Mutations in an antibody Fv modelled against an archaeal CopG-like protein

The site on this CopG-like DNA-binding protein from Archaeoglobus veneficus posed a problem of mixed chemistry. Leucines and tyrosines lay among charged side chains on a largely helical surface, so a binder had to cover nonpolar groups without stranding charges away from water. Structures and outcomes alike were computed rather than measured, with each change in binding reflecting how a structure prediction model scored the interface.

Target: MPKKRGDRKQETVSIRLPEELIREIERIIDEHPELGYVSVPEFVREAVRDYILYLRSLERESAESSTEQPQ

Starting Fv: VH: EVQLVESGGGLVQPGGSLRLSCAASGFTISSYEMHWVRQAPGKGLEWVAATLPALGSTTYADSVKGRFTISADTSKNTAYLQMNSLRAEDTAVYYCARSSISRGGAFDYWGQGTLVTVSS VL: DIQMTQSPSSLSASVGDRVTITCRASQSVGLRLAWYQQKPGKAPKLLIYSVASLESGVPSRFSGSRSGTDFTLTISSLQPEDFATYYCQQTILGYTFGQGTKVEIK

Predicted starting complex, target first:
Amino acid sequence: MPKKRGDRKQETVSIRLPEELIREIERIIDEHPELGYVSVPEFVREAVRDYILYLRSLERESAESSTEQPQ
Amino acid sequence: EVQLVESGGGLVQPGGSLRLSCAASGFTISSYEMHWVRQAPGKGLEWVAATLPALGSTTYADSVKGRFTISADTSKNTAYLQMNSLRAEDTAVYYCARSSISRGGAFDYWGQGTLVTVSS
Amino acid sequence: DIQMTQSPSSLSASVGDRVTITCRASQSVGLRLAWYQQKPGKAPKLLIYSVASLESGVPSRFSGSRSGTDFTLTISSLQPEDFATYYCQQTILGYTFGQGTKVEIK
Repeated sequence: MPKKRGDRKQETVSIRLPEELIREIERIIDEHPELGYVSVPEFVREAVRDYILYLRSLERESAESSTEQPQ
Repeated sequence: EVQLVESGGGLVQPGGSLRLSCAASGFTISSYEMHWVRQAPGKGLEWVAATLPALGSTTYADSVKGRFTISADTSKNTAYLQMNSLRAEDTAVYYCARSSISRGGAFDYWGQGTLVTVSS
Repeated sequence: DIQMTQSPSSLSASVGDRVTITCRASQSVGLRLAWYQQKPGKAPKLLIYSVASLESGVPSRFSGSRSGTDFTLTISSLQPEDFATYYCQQTILGYTFGQGTKVEIK
């Protein structure tokens, strides 16, 4: 089976998180089915994307993009 | 106790200019992001512009870029929308709102709105 | 830009009915999703923020949930004062509103 290399956006790396943090995420997912999370990895990817977009919104670019603000 | 009061709306000819004000009380605008949202007669809500007065940053909807300028005067606790090169499609009620990070960026307080009519 | 598509555009229901309104995002908005109620001649009022959190003073018959990029506002038992137009809004990238859903009480 040919492998797609070099320009694949689906390449991933693994990171390790403290077990206490994982258990907190699991508790949130279980206690809040209305939030619609289906797995710990999904939760983590979404939180990271949200934080990245938040940090970009603090950039001093005219026009754009930014959306969220700190208080 | 939190209040936002818009003013400065009125009738203006196409190509004209108008400046809206949003006077805030019960909170300090330098601690929040301030927004303008408009609603054409019988239509839905359209976000127009935002400013974060503490950082001086601004963002605009594509439909108004280059024609509208949002600003704030923290000493007067007031946000402004300078509208230039007005067009008939800019006719709307203009609302001032603030957003809150503790509410995920949702707009927790709105003013009563001020009507802008662009007509020959 | 992130587009927010509401359905239905309008509905009629009786007092006591369960009503659902759906909002679909064109891409992920995380939990940065709010719902507003607007009555004729009035400014919008925040009902729900962060998908499912009720704003202070909002009756518990209102609830929100998410599945993927689909968001739902539910009114568990419709009351006469719930006649209004409802808007969703994403706040992660821009501040895009859905086109609105008008709820009429029969």

Residues were numbered sequentially along each chain, not by an antibody convention. Initially the light chain supplied the main contacts: Q27 and S28 hydrogen-bonded to target R49, R32 and R66 formed salt bridges with target D50 and E46, and nonpolar side chains met target L35, Y37 and L53. Each variant was built on and compared with the incumbent, the best design to that point.

(1) Heavy-chain L55R (CDR-H2) was combined with light-chain I92Q and Y95F (CDR-L3). L55 had grazed target L58, I92 had rested against target L53, and Y95 had no consistent partner. The variant was predicted to bind worse and was dropped. It could not be placed with confidence; putting polar groups opposite two target leucines may have been costly.

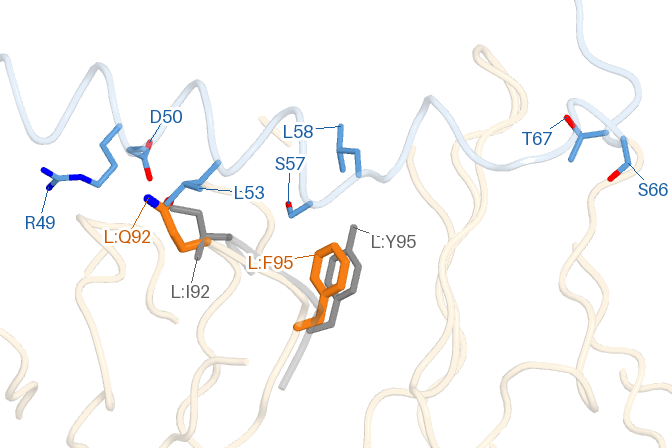
Light-chain I92Q and Y95F near target R49, D50 and L53, with old side chains gray, new ones orange and target residues blue, as in all close-ups. Throughout, dashed lines are the polar contacts of just the one model drawn; the discussion ignores those that don't recur across predictions.

(2) Heavy-chain S102D (CDR-H3) accompanied light-chain L31T (CDR-L1) and Y95G. Only L31 had held steady contacts, with target L35 and Y37. This combination underperformed in silico. No reliable pose emerged, and reduced nonpolar cover at position 31 was one of several possible causes.

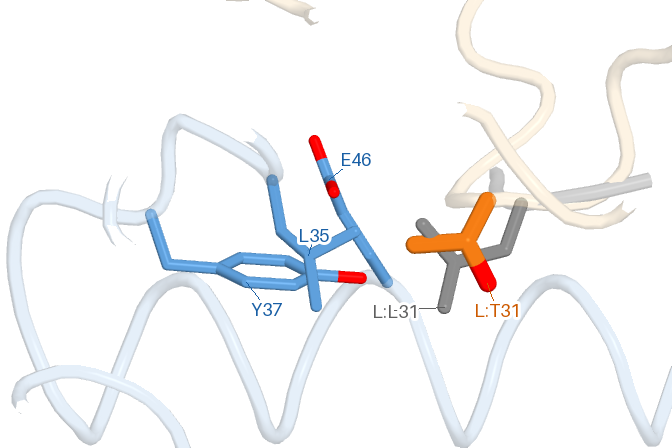
Light-chain L31T beside target L35, Y37 and E46.

(3) Heavy-chain L55V and I101W (CDR-H3) were made with light-chain I92L. The old residues had, respectively, brushed target L58, brushed Y54 and packed against L53. Superior by the score, the variant became the incumbent. In a shifted pose, V55 settled against target L58, W101 covered D50 and Y54, and L92 reached both R49 and L53. Light-chain S28 gained a hydrogen bond to target R49 as Q27 lost its own. Broader packing probably helped, although this comparison could not apportion the credit.

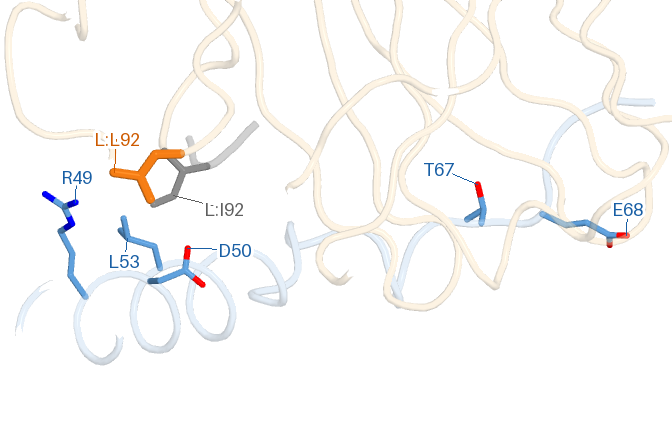
Light-chain I92L with target R49, D50 and L53.

(4) Heavy-chain G56Y, S57N and T58D changed consecutive CDR-H2 residues. G56 had lightly touched target E61, S57 had skimmed target S57 and E61, and T58 had no stable contact. Predicted binding was far worse. The pose was unresolved, but added bulk, loss of a flexible glycine or a new carboxylate near target E61 could each have interfered.

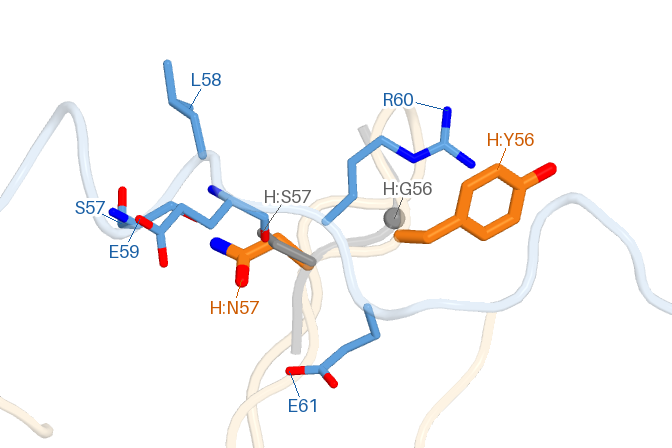
Heavy-chain G56Y and S57N, overlaid on the earlier pose, near target S57, R60 and E61.

(5) Heavy-chain P53V replaced a CDR-H2 proline that had no regular contact with the target. The result was inferior by the score. Valine found no partner either, yet the pose moved, suggesting that the proline's constrained backbone had helped to shape the loop.

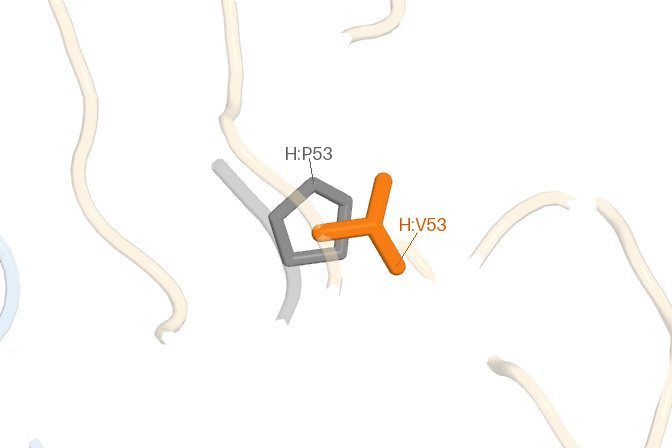
Heavy-chain P53V, with no target residue near enough to draw.

(6) Heavy-chain S57I altered only the serine at the fringe of target S57 and E61. It underperformed by a wide margin in silico, and no dependable complex was obtained. A larger, branched, nonpolar side chain may have fitted poorly at this polar edge.

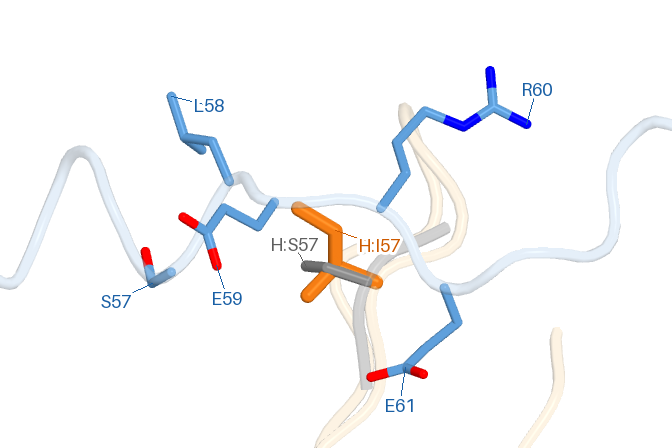
Heavy-chain S57I, superposed on the earlier pose, beside target S57, R60 and E61.

(7) Light-chain L31Y put an aromatic ring in place of the leucine lying against target L35 and Y37. The variant was predicted to bind much worse. Its placement was uncertain; the long, rigid phenol may have exceeded the room available.

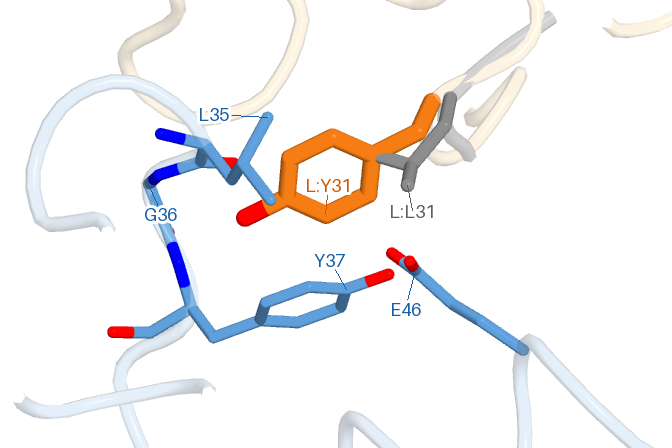
Light-chain L31Y, laid onto the earlier pose, with target L35, G36 and Y37.

(8) Heavy-chain V55L restored the original leucine where valine had packed against target L58. The reversion was inferior by the score. Leucine only grazed target L58, S62 and S65, while light-chain R66 and L92 lost their packing against target L35 and R49, respectively. This isolated a benefit of valine, whose shorter side chain perhaps let the whole Fv seat more closely.

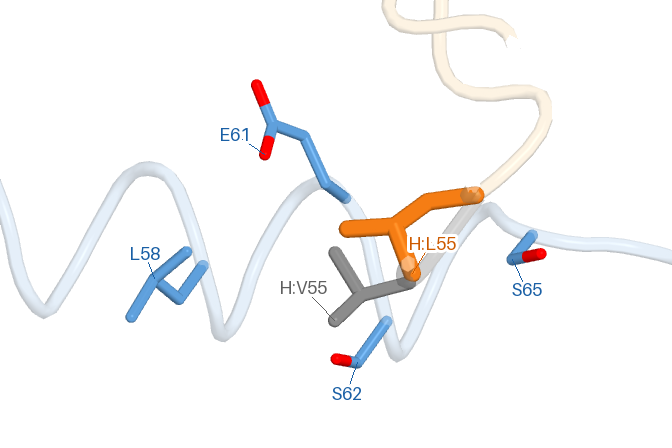
Heavy-chain V55L near target L58, S62 and S65.

(9) Light-chain V51Y enlarged the CDR-L2 valine that contacted target L35. In silico, it greatly underperformed the incumbent. No trustworthy pose was available, but a ring could have crowded a spot that valine already filled.

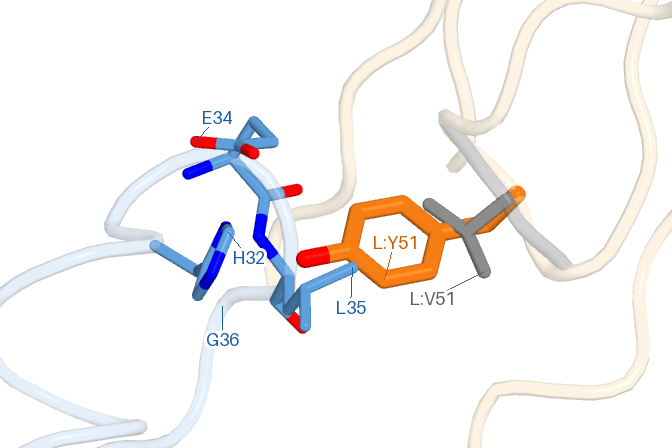
Light-chain V51Y, overlaid on the earlier pose, near target E34, L35 and G36.

(10) Heavy-chain S100L changed a CDR-H3 serine that lacked any steady target contact. The variant was predicted to bind better and took over as the incumbent. Leucine had no steady contact either, so its contacts did not explain the gain. It may have supported the loop carrying the adjacent W101.

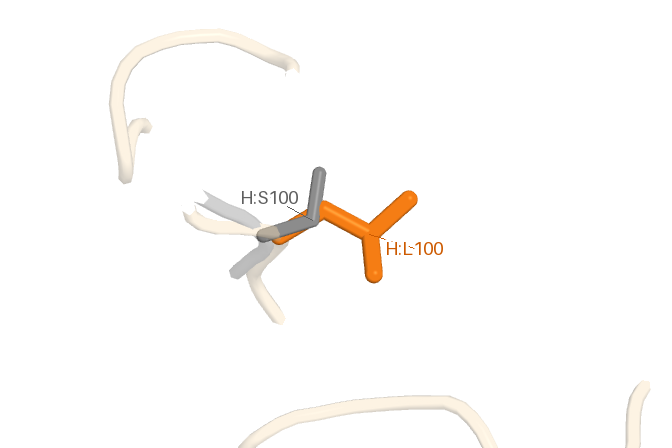
Heavy-chain S100L, with no target residue within drawing range.

(11) Light-chain G30R, R32Y and L92F were introduced together. G30 had lain just within reach of target E46 and R49, R32 had paired with D50, and L92 had packed against R49 and L53. The variant was far inferior by the score and lacked a credible pose. Tyrosine could not have preserved the salt bridge, and bulk at the other two positions may have added strain.

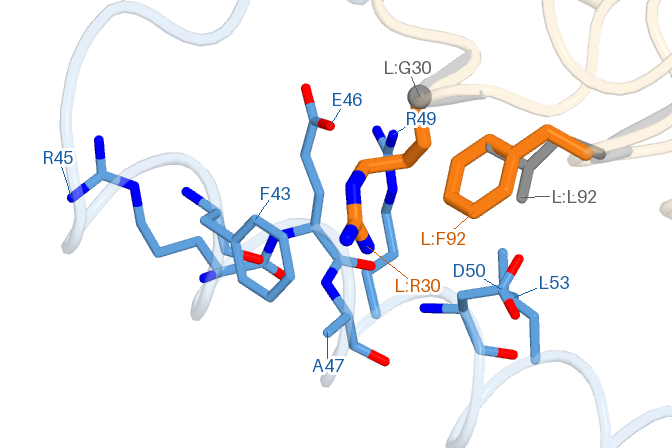
Light-chain G30R and L92F, superposed on the earlier pose, with target E46, R49, D50 and L53.

(12) Heavy-chain S57Y replaced the serine that now rested against target E61. Predicted binding became much worse. The tyrosine packed against target R60 and hydrogen-bonded to it, but the pose shifted. As with isoleucine, extra size was the likely difficulty, and the new contacts evidently did not compensate.

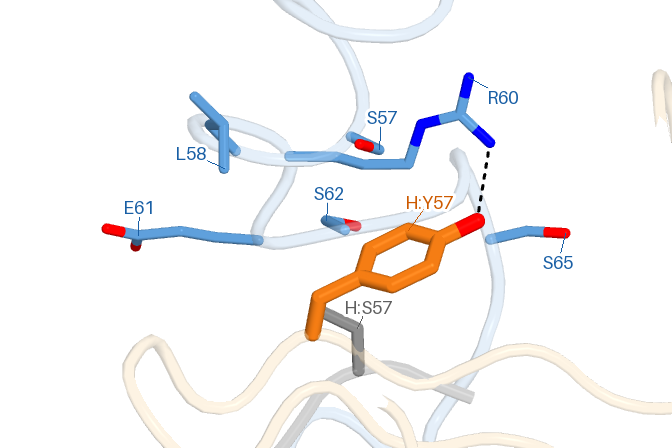
Heavy-chain S57Y beside target R60 and E61.

(13) Heavy-chain L52D (CDR-H2), V55S and W101L formed the next variant. L52 had brushed target L58, V55 had no persistent contact in this incumbent, and W101 had covered target D50 and Y54 while hydrogen-bonding to D50. The set underperformed severely in silico, leaving the pose undetermined. Loss of the indole's broad face and hydrogen-bond donor was a plausible cause, as was greater polarity near target L58.

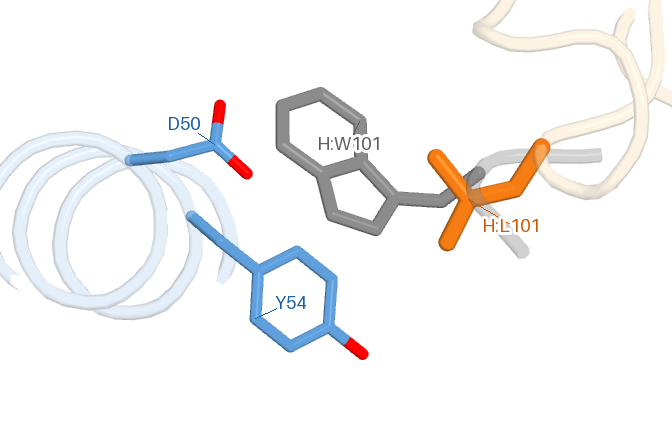
Heavy-chain W101L opposite target D50 and Y54.

(14) Heavy-chain E33R (CDR-H1) was joined by light-chain S28W and A52V (CDR-L2). E33 had no steady partner, S28 had hydrogen-bonded to target R49 through backbone and side chain, and A52 had touched target E34. The variant was predicted to bind worse. R33 bonded to the backbone of target S57, W28 bonded to E46 and lay against E46 and R49, and V52 added L35. However, the pose moved: heavy-chain W101 lost its bond to target D50, and light-chain L31 and V51 left target Y37 and L35. These losses apparently outweighed the additions.

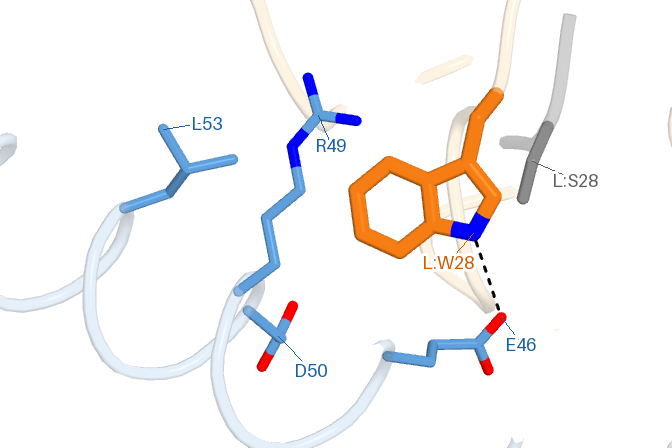
Light-chain S28W with target E46 and R49.

(15) Heavy-chain L52P was combined with light-chain L31G and R32K. The original side chains had, in turn, skimmed target L58, packed against L35 and Y37, and formed the salt bridge to D50. By the score, the variant was greatly inferior. It gave no secure pose. Glycine removed a packing group, lysine kept the charge without arginine's geometry, and proline may have distorted CDR-H2.

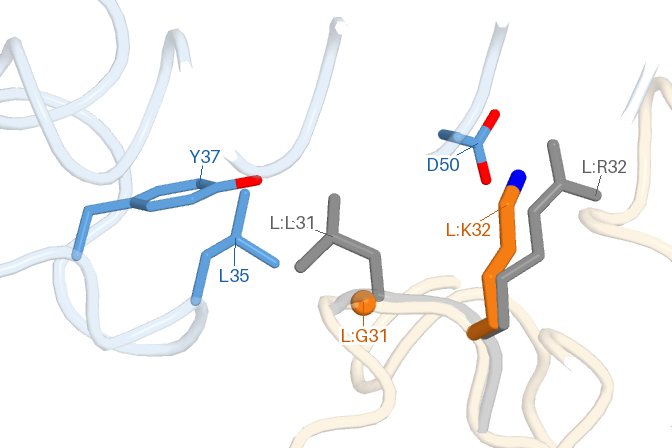
Light-chain L31G and R32K, laid onto the earlier pose, near target L35, Y37 and D50.

(16) Light-chain S28R, V51A and L93W (CDR-L3) changed residues that had contacted target R49, L35 and L53, respectively. The variant underperformed in silico. In an altered pose, R28 formed salt bridges with target E42 and E46, and W93 spread over R49, L53 and Q69. A51 had no steady partner, and light-chain L92 slipped off target R49. The new charge pairs seemingly did not repay the lost packing and hydrogen bonds.

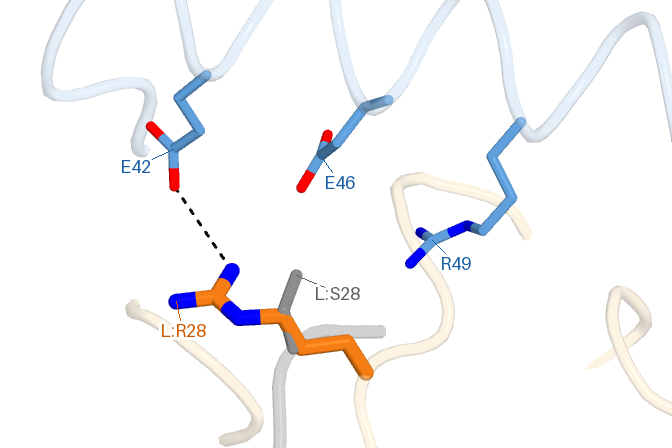
Light-chain S28R with target E42, E46 and R49.

(17) Heavy-chain S57K and light-chain V51H replaced the residues lying against target E61 and L35. The pair was predicted to bind far worse and could not be positioned reliably. Although lysine was complementary in charge to E61, both mutations enlarged positions where added bulk had already been unfavorable.

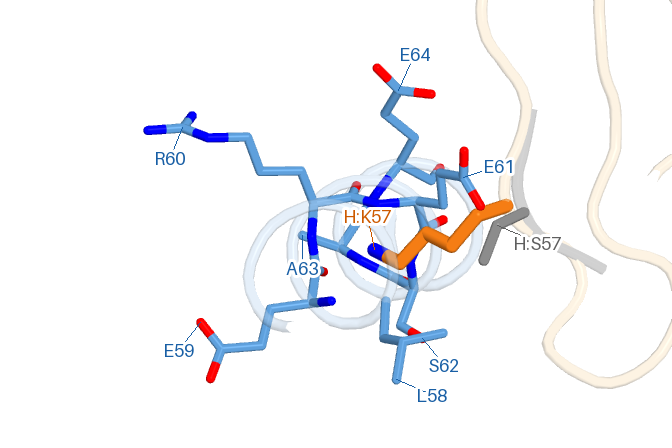
Heavy-chain S57K, overlaid on the earlier pose, near target R60, E61 and E64.

(18) Heavy-chain T59K (CDR-H2) was paired with light-chain L31I. T59 had grazed target E61 and E64, and L31 had packed against target L35 and Y37. The variant outperformed the incumbent in silico and replaced it. K59 only brushed target S57, I31 kept the Y37 contact alone, and heavy-chain V55 regained target L58. A subtle reseating or positive charge near the acidic stretch may have helped, but no lysine salt bridge appeared and neither mutation was tested alone.

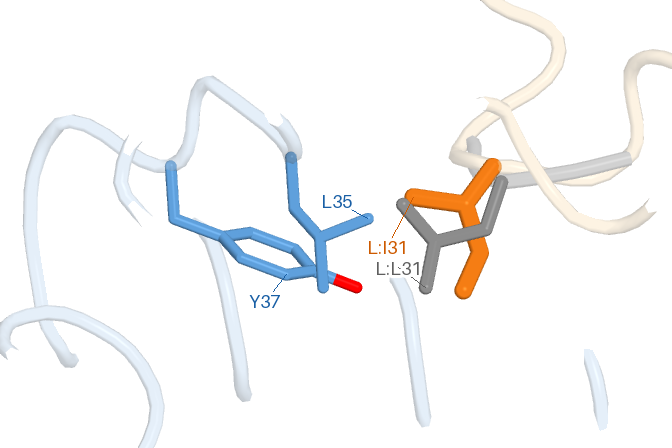
Light-chain L31I beside target L35 and Y37.

Variant 18 was the best overall, carrying heavy-chain L55V, T59K, S100L and I101W and light-chain L31I and I92L. It was predicted to bind far better than the starting Fv, with moderate confidence in the modelled interface.

Final Fv: VH: EVQLVESGGGLVQPGGSLRLSCAASGFTISSYEMHWVRQAPGKGLEWVAATLPAVGSTKYADSVKGRFTISADTSKNTAYLQMNSLRAEDTAVYYCARSLWSRGGAFDYWGQGTLVTVSS VL: DIQMTQSPSSLSASVGDRVTITCRASQSVGIRLAWYQQKPGKAPKLLIYSVASLESGVPSRFSGSRSGTDFTLTISSLQPEDFATYYCQQTLLGYTFGQGTKVEIK

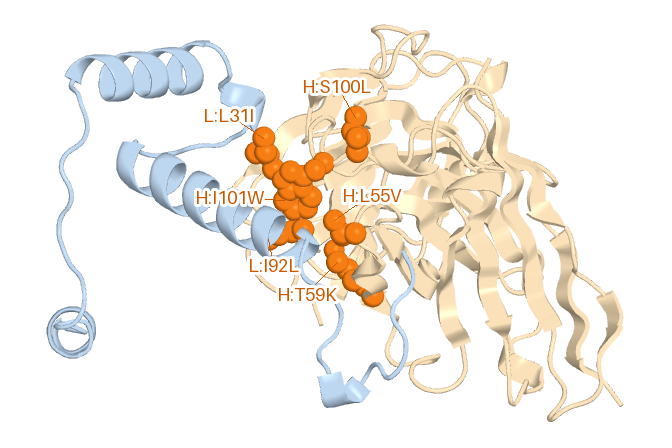
The final complex, with the target pale blue, the binder pale orange and side chains that differ from the start shown as orange spheres.

The predictions favored compact aliphatic side chains against the target's nonpolar groups: light-chain I31 at Y37, V51 at L35, L92 and L93 at L53, and heavy-chain L52 and V55 at L58. A large aromatic appeared to suit target D50 and Y54, where heavy-chain W101 offered both packing and a hydrogen bond. Light-chain R32 and framework R66 paired with target D50 and E46, R66 also bonded to the backbone of E34 and L35, and S28 bonded to target R49. Small hydroxyl-bearing residues served the polar edge, with heavy-chain S57 and T58 bonding to the target S57 backbone and to E61. Behind the interface, the predictions preferred proline to valine at heavy-chain 53 and leucine to serine at 100. They disfavored rings at light-chain 31 and 51, every enlargement tried at heavy-chain 57, and new contacts gained by displacing established ones.